User: A glutamate on a helix of my target hydrogen-bonds to the backbone of a light-chain loop in my antibody Fv. The target is the WGR domain-containing protein of Anaerostipes hadrus, possibly just one domain of it.

Target: MLIMLKEEDRVINTQCISEIFIRYDNKKCEYDLICTLNQAVSGCNQKVLGRFESQEDAAAILENIVNQYGRGQRIYKMGKK

Starting Fv: VH: QVQLVQSGAEVKKPGSSVKVSCKASGGTSKSNVISWVRQAPGQGLEWMGWIAKSYGYDNYAQKFQGRVIITADESSNTAYMELNSLKSEDTAVYYCAKFITKKEKKKGKEKEKLKLIWGQGTMVTVSS VL: DIVLTQTPLSLPVSLGDQASISCRSSQSVVAFNVIIYRHWYLQKPGQSPKLLIYKNSNLASGVPDRFSGSGSGTDFTLKISRVEAEDLGVYFCSQSLLLFTKTFGAGTKLELK

Here is the predicted structure of the unmutated complex.
Amino acid sequence: MLIMLKEEDRVINTQCISEIFIRYDNKKCEYDLICTLNQAVSGCNQKVLGRFESQEDAAAILENIVNQYGRGQRIYKMGKK
Amino acid sequence: QVQLVQSGAEVKKPGSSVKVSCKASGGTSKSNVISWVRQAPGQGLEWMGWIAKSYGYDNYAQKFQGRVIITADESSNTAYMELNSLKSEDTAVYYCAKFITKKEKKKGKEKEKLKLIWGQGTMVTVSS
Amino acid sequence: DIVLTQTPLSLPVSLGDQASISCRSSQSVVAFNVIIYRHWYLQKPGQSPKLLIYKNSNLASGVPDRFSGSGSGTDFTLKISRVEAEDLGVYFCSQSLLLFTKTFGAGTKLELK
């Protein structure tokens, strides 16, 4: 599945992702949805998929990504509608 | 302090539709997610679906795919659950629910804990 | 579909007893190493359900610490260290990918002997 990050002009292939998780950013006071890449790029193996004001919203979006992957969705669009 | 207030009880005929409302009031919540759960008389809890309004996502239980429509109106802080093609088996109490974050002290430290706020329930009776 | 099996279905107790309720599932993880969580609810007669424990072991806000959740993999347990009259009712386990319950167990009725 391809995850489209429209605000960043970027596409991430889920075949390159080992995990997706939520991390609180104390500096921005936000919940970040983060993926771990199978291979590091320039010493960094983590990318932010989205930023959320609440843990509940981040959880809902992560659950939706997993659900759409399980349904065989080919493209998943990140971001507010 | 957040409260979820649901619309009143309804009596419906088989084959008709019902639309239950759930209005959030009495506080602030950063969460955009409302869940819907039902309970038939004397039975267990059954998840129906949820909506994340600001993100345009909904998620329905497979059992209700094609019959349930969950929507939200951000201007009124109201979510709606519409169930179509009603059967006698749809006789149940319908609940909406929303998470809120509470700060609690434990051993002199503040911790953020979750609380799940429920609506009062809406009885929908489907009878001929 | 992940099946939840809750045991026992009925648990007669005396006040002050310890109580233990089991919840088993068919799976423990899904794609991308997303862990399937267990939550616990109490429903008293004529009331809406109340969240007791979320994400396996976290006490929900305002829940007394005589309640505890534990377990690993597919096997999870709710324990009540000393049953009080206000604890009587039906206990449901549930599962979610993170927070949003997708499946409930059949329930365990905690009742006086």
């Amino acid at each position: 599945m391809l995850i489209m990050l429209k605000e960043e002009d970027r596409v991430i292939n889920t075949q390159c992702i080992s995990e997706i998780f939520i991390r609180y950013d104390n500096k921005k006071c936000e919940y970040d949805l983060i993926c771990t890449l199978n291979q590091a790029v320039s010493g960094c193996n983590q990318k932010v998929l989205g930023r959320f004001e609440s843990q509940e919203d981040a959880a809902a979006i992560l659950e939706n990504i997993v659900n759409q992957y399980g349904r065989g969705q080919r493209i998943y669009k990140m971001g507010k509608k | 302090q957040v409260q979820l207030v649901q619309s009143g009880a309804e009596v419906k005929k088989p084959g008709s539709s019902v639309k239950v409302s759930c209005k959030a009031s009495g506080g602030t919540s950063k969460s955009n997610v409302i869940s819907w759960v039902r309970q038939a008389p004397g039975q267990g809890l059954e998840w129906m679906g949820w909506i994340a309004k600001s993100y345009g996502y909904d998620n329905y239980a497979q059992k209700f795919q094609g019959r349930v429509i969950i929507t939200a109106d951000e201007s009124s802080n109201t979510a709606y659950m519409e169930l179509n093609s009603l059967k006698s088996e749809d006789t149940a109490v319908y609940y909406c629910a929303k998470f809120i974050t509470k700060k609690e002290k434990k051993k002199g430290k503040e911790k953020e804990k979750l609380k799940l706020i429920w609506g009062q329930g809406t009885m929908v009776t489907v009878s001929s | 579909d992940i099946v939840l099996t809750q045991t026992p279905l009925s648990l007669p107790v005396s006040l002050g007893d310890q109580a233990s309720i089991s919840c088993r599932s068919s799976q423990s993880v899904v794609a991308f190493n997303v862990i399937i969580y267990r939550h616990w609810y109490l429903q008293k007669p004529g009331q809406s359900p109340k969240l007791l424990i979320y994400k396996n072991s976290n006490l929900a806000s305002g829940v007394p610490d005589r309640f505890s959740g534990s377990g690993s993999g597919t096997d999870f347990t709710l324990k009540i260290s000393r049953v009080e009259a206000e604890d009587l009712g039906v206990y449901f386990c549930s599962q979610s990918l993170l927070l949003f319950t997708k499946t409930f167990g059949a329930g365990t009725k905690l009742e006086l002997k």

Expert: That glutamate is target E63, numbering sequentially along each chain, as I also do for the antibody. All structures here are computed models, so every binding outcome is a prediction rather than a measurement.

User: Is the heavy-chain I100V and L114M variant predicted to bind more strongly?

Expert: Yes, it appears to, and it becomes the best design so far. In CDR-H3, L114 only grazes target Q55 and E56, whereas M114 rests against both, perhaps because methionine is longer and more flexible. V100 merely brushes target E56, though this pairing cannot separate the mutations.

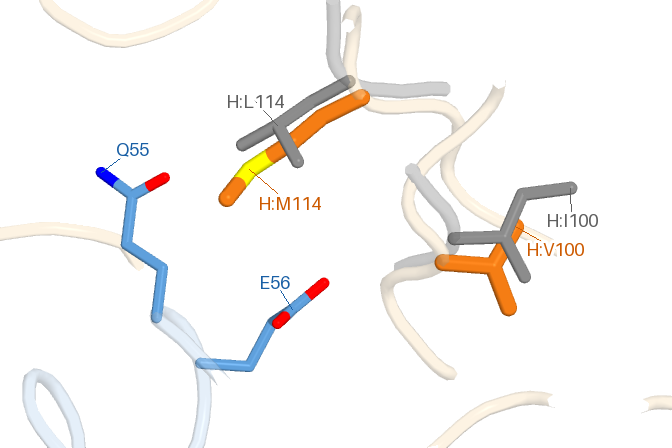
Heavy-chain L114M and I100V near target Q55 and E56, with old side chains gray, new ones orange and target residues blue. Dashes in these pictures mark polar contacts in a single prediction; the text follows the consensus of the predictions, so the two can differ.

User: How does adding heavy-chain G56D and Y57F alter recognition?

Expert: Predicted recognition worsens. In CDR-H2, Y57 lies against target Q68 and Y76 and hydrogen-bonds to the K77 backbone. Lacking the hydroxyl, F57 loses that bond and shifts to target A60, I61 and N64. D56 meets target K81, and either mutation could be responsible.

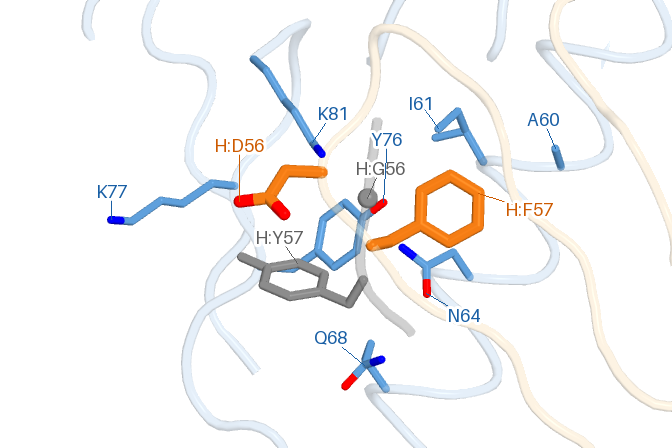
Heavy-chain Y57F and G56D with target I61, N64, Y76, K77 and K81.

User: I'm worried heavy-chain S31R and G56E might wreck binding. Should I be?

Expert: Yes, binding is predicted to worsen. In CDR-H1, R31 forms a salt bridge with target D57, but neighbouring heavy-chain N32 loses its hydrogen bonds to that aspartate, possibly a poor trade. E56 hardly reaches target K77.

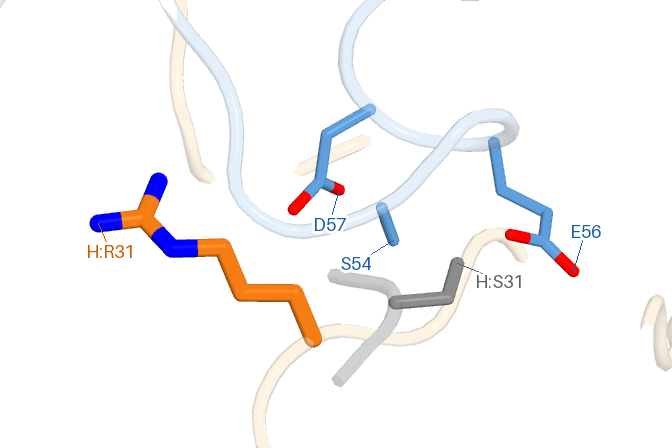
Heavy-chain S31R beside target S54, E56 and D57.

User: Describe the predicted binding consequence of heavy-chain V100I and K102V.

Expert: None. Heavy-chain position 100 skims target E56 either way, and 102 has no lasting contact. Since restoring isoleucine seems harmless, L114M probably explains the earlier gain. The best design so far stands.

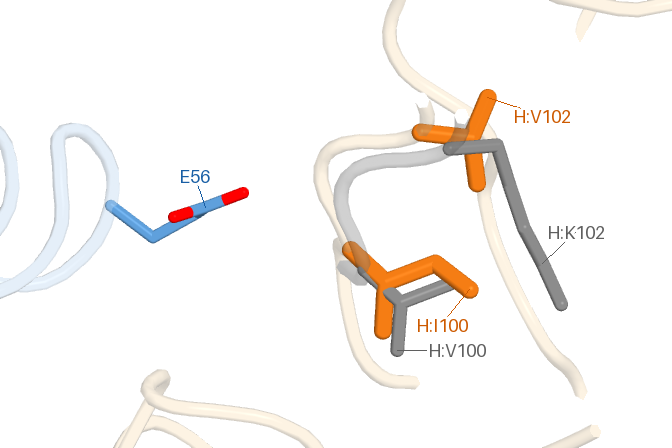
Heavy-chain V100I and K102V with target E56.

User: Is the light-chain N33D variant predicted to bind more strongly?

Expert: No, it appears to bind more weakly. N33 in CDR-L1 sits against target E19, and aspartate loses that contact, plausibly because the negative charges repel.

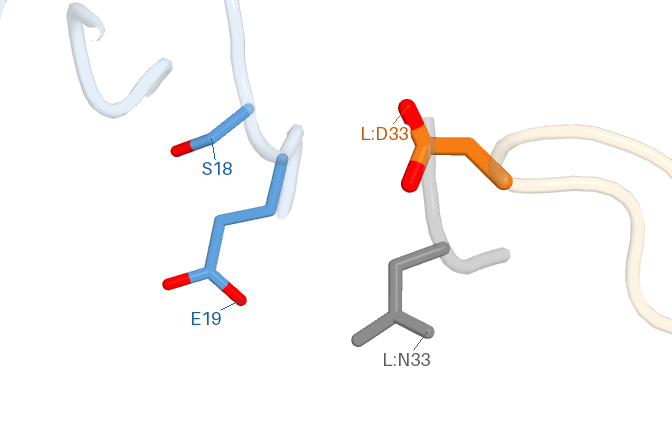
Light-chain N33D near target S18 and E19.

User: How do heavy-chain N32D and Y57F change recognition?

Expert: It worsens in the model. D32 keeps its backbone hydrogen bond to target D57, but replaces the side-chain bond with a close approach of like charges. F57 again loses the bond to target K77, so both may contribute.

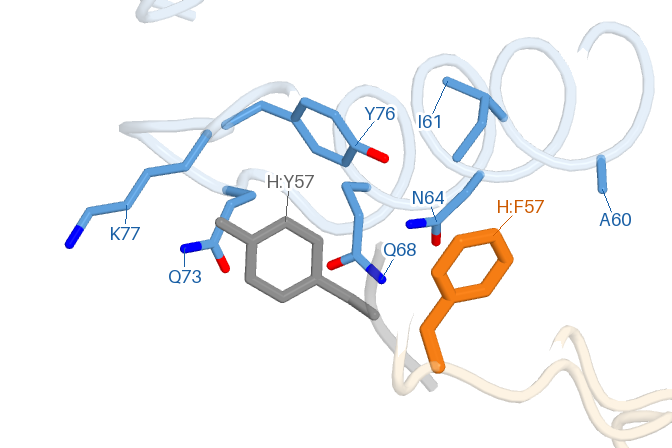
Heavy-chain Y57F among target A60, I61, N64, Y76 and K77.

User: Should I worry about heavy-chain Y57S with light-chain L99S?

Expert: Yes, weaker binding is expected. Heavy-chain S57 hydrogen-bonds to target N64 but gives up Q68, Y76 and K77. In CDR-L3, S99 loses leucine's packing against target E56 and A59 and its backbone bond to E63. Serine may be too small for either place.

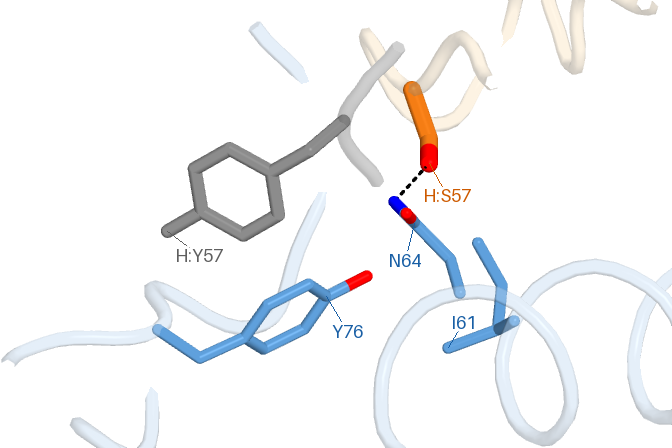
Heavy-chain Y57S near target I61, N64 and Y76, with the old binder overlaid on the new pose.

User: What is predicted for heavy-chain G56K and E112G?

Expert: Decline. K56 lies against target K81, pairing positive charges, while G112 in CDR-H3 loses a faint contact with target Y31. Heavy-chain Y57 and N59 also lose hydrogen bonds to target N64, suggesting that CDR-H2 sits better with glycine at 56.

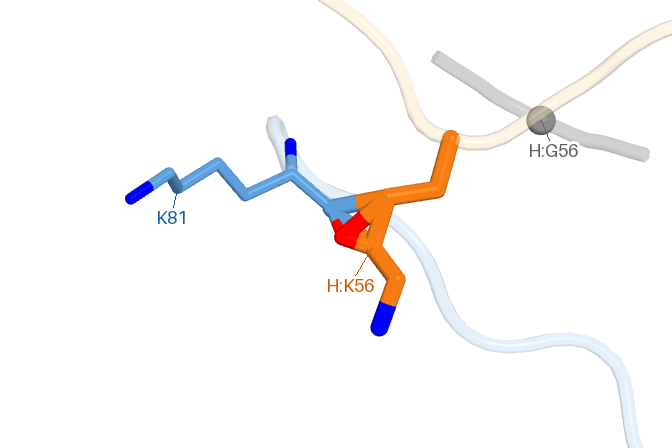
Heavy-chain G56K beside target K81, with the old binder overlaid on the new pose.

User: Is the heavy-chain Y57F and D58Y variant expected to bind more tightly?

Expert: No, it appears weaker. F57 touches target I61, N64 and G79 but lacks the bond to K77. Y58 loses the backbone hydrogen bonds that aspartate makes to target Q68 and R71, perhaps because the loop shifts.

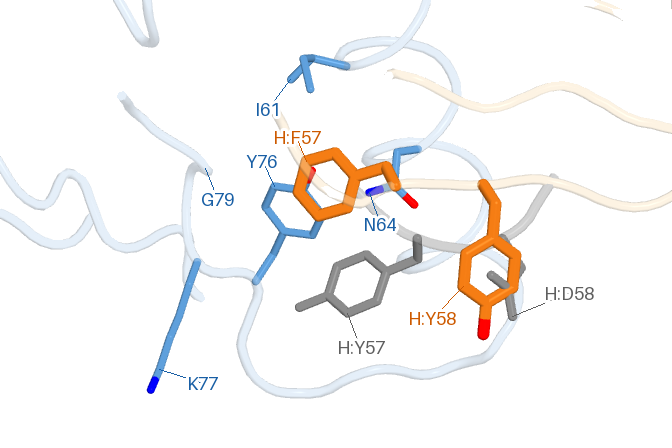
Heavy-chain Y57F and D58Y near target I61, N64, K77 and G79, with the old binder overlaid on the new pose.

User: What do heavy-chain F99R and light-chain F100R do to recognition?

Expert: Predicted recognition worsens sharply. Light-chain F100 lies across target E56, A59, A60 and E63, with a backbone bond to E63, while heavy-chain F99 grazes E56. The variant cannot be placed reliably, so its contacts are unknown. Despite the nearby acids, the target's alanine patch may need a nonpolar partner.

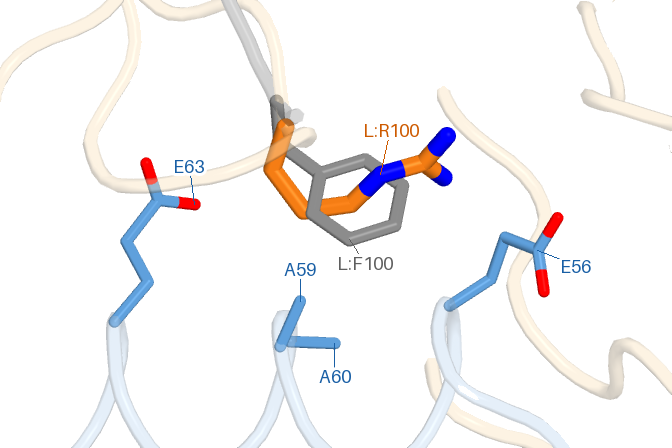
Light-chain F100R with target E56, A59, A60 and E63.

User: I'm worried light-chain F32Y and L99D might wreck binding. Should I be?

Expert: Yes, predicted binding is far worse. F32 nestles among target T14, I17, E19, I20 and Y69, but Y32 holds no stable contact, perhaps lacking room for its hydroxyl. D99 loses the backbone bond to target E63 and brings negative charge to an acidic helix. Either could account for the drop.

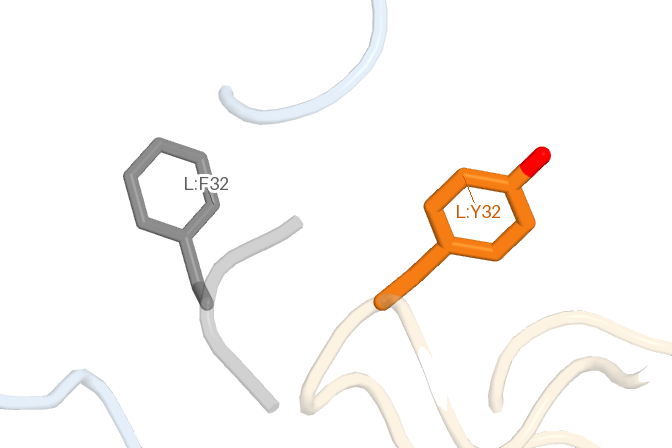
Light-chain F32Y, with the old binder overlaid on the new pose and no target residue near enough to draw.

User: A verdict on the predicted effect of light-chain A31W?

Expert: Decline. A31 in CDR-L1 fits against target Y69, whereas tryptophan reaches N67 and G70 instead. Heavy-chain S54 and Y57 lose backbone bonds to the target, so the bulk may nudge the whole Fv.

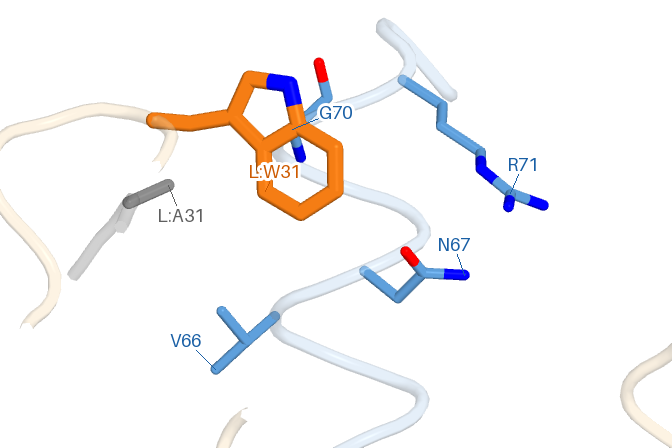
Light-chain A31W near target N67 and G70, with the old binder overlaid on the new pose.

User: Is the heavy-chain A52Y and Y55W variant predicted to bind more strongly?

Expert: Yes, it appears stronger and becomes the best design so far. In CDR-H2, A52 scarcely reaches target A60, but Y52 presses against F52, D57 and I61. W55 keeps tyrosine's contacts with target F52, I61 and K80, adding M78, G79 and a backbone bond with K81. Together, the larger side chains probably cover this partly hydrophobic surface better.

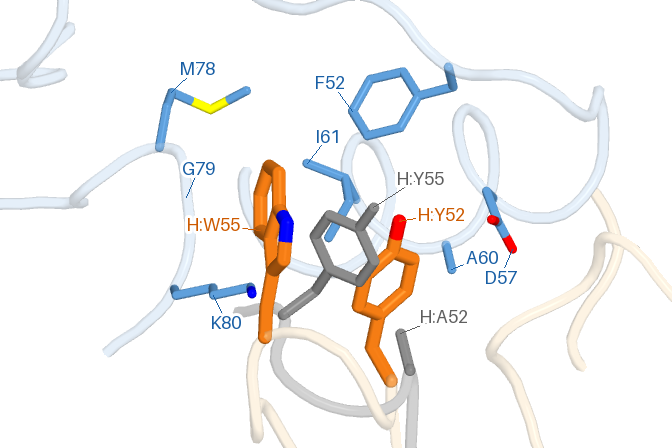
Heavy-chain Y55W and A52Y with target F52, D57, I61, M78, G79 and K80.

User: How does adding heavy-chain S54T alter recognition?

Expert: Predicted recognition improves, making this the best design so far. Serine and threonine at this CDR-H2 position both just brush target K80, so the contacts do not explain the gain.

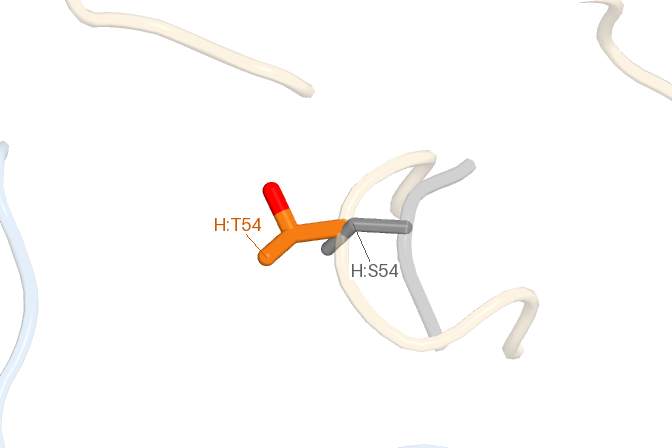
Heavy-chain S54T, with no target residue near enough to draw.

User: Should I worry about heavy-chain D58N and V100F?

Expert: No, they seem to leave predicted binding alone, and neither is kept. N58 only skims target N64 and K81, and heavy-chain F100 only grazes E56, leaving both as peripheral as the residues they replace.

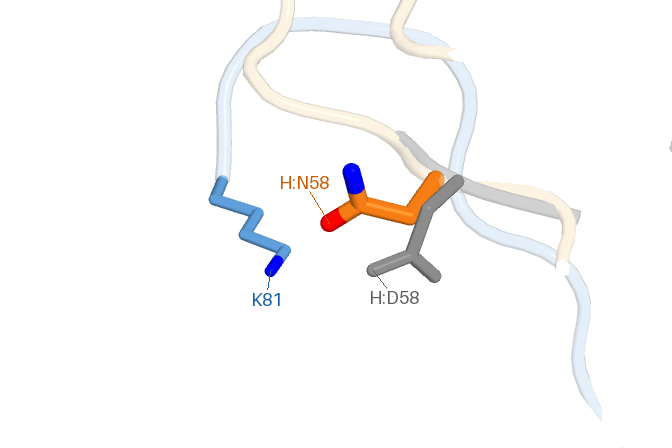
Heavy-chain D58N near target K81.

User: Sum up the predicted consequence of heavy-chain V33I and Y52E.

Expert: Decline, and a steep one. E52 gives up the ring's contacts with target F52 and I61 and sets a negative charge beside D57, a likely cause. However, I33 in CDR-H1 spreads from target A60 onto E56 and D57, and may add crowding.

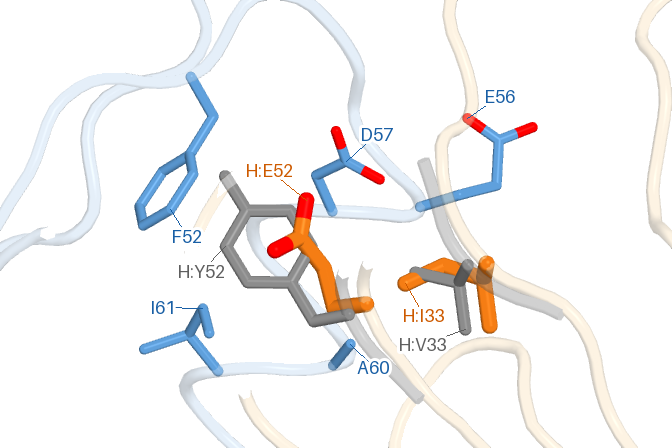
Heavy-chain Y52E and V33I with target F52, E56, D57, A60 and I61.

User: Is the heavy-chain W55Y and M114L variant predicted to bind more strongly?

Expert: No, it appears much weaker. Y55 retains target I61 and G79 but loses F52, M78, K80 and the backbone bond with K81. L114 keeps target E56 but not Q55. This double reversion supports tryptophan and methionine without showing which matters more.

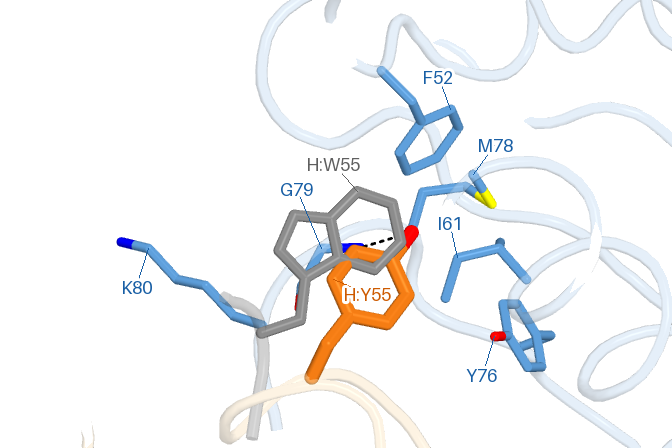
Heavy-chain W55Y among target F52, I61, M78, G79 and K80.

User: How do heavy-chain Y52L and light-chain N33G affect recognition?

Expert: Modelled recognition worsens. L52 still meets target D57 and I61 but misses F52, suggesting that the aromatic ring's reach matters. Light-chain G33 also loses a slight contact with target E19.

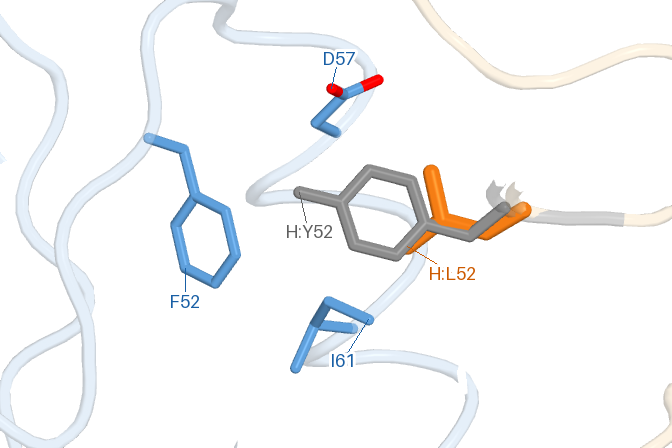
Heavy-chain Y52L beside target F52, D57 and I61.

User: Which design comes out best overall?

Expert: The one carrying heavy-chain A52Y, S54T, Y55W, I100V and L114M. It is predicted to bind far better than the start, with a confidently modelled interface.

Final Fv: VH: QVQLVQSGAEVKKPGSSVKVSCKASGGTSKSNVISWVRQAPGQGLEWMGWIYKTWGYDNYAQKFQGRVIITADESSNTAYMELNSLKSEDTAVYYCAKFVTKKEKKKGKEKEKMKLIWGQGTMVTVSS VL: DIVLTQTPLSLPVSLGDQASISCRSSQSVVAFNVIIYRHWYLQKPGQSPKLLIYKNSNLASGVPDRFSGSGSGTDFTLKISRVEAEDLGVYFCSQSLLLFTKTFGAGTKLELK

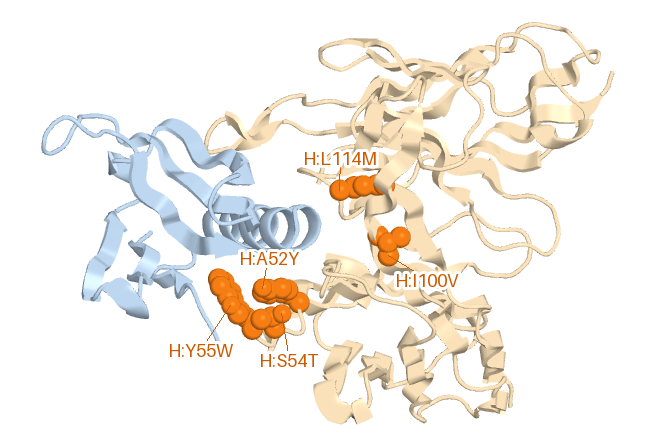
The whole final complex, with the target pale blue, the binder pale orange and side chains that differ from the start as orange spheres.

User: What does this target want from a binder?

Expert: The predictions favor large aromatics at heavy-chain 52 and 55, over target F52 and I61, and a tyrosine at heavy-chain 57 that can hydrogen-bond to the target backbone. They also favor heavy-chain threonine at 54, glycine at 56, neutral asparagine at 32 facing target D57, and methionine at 114 against target Q55 and E56.

On the light chain, they favor small A31, F32 beside target I17 and I20, and the nonpolar run from L97 to F100, whose backbone engages target E63.

They argue against acids near target E19, D57 or E63, against arginines replacing the phenylalanines over the acidic helix, and against shrinking well-packed side chains. Most mutations come in pairs, so many of these preferences remain inferences.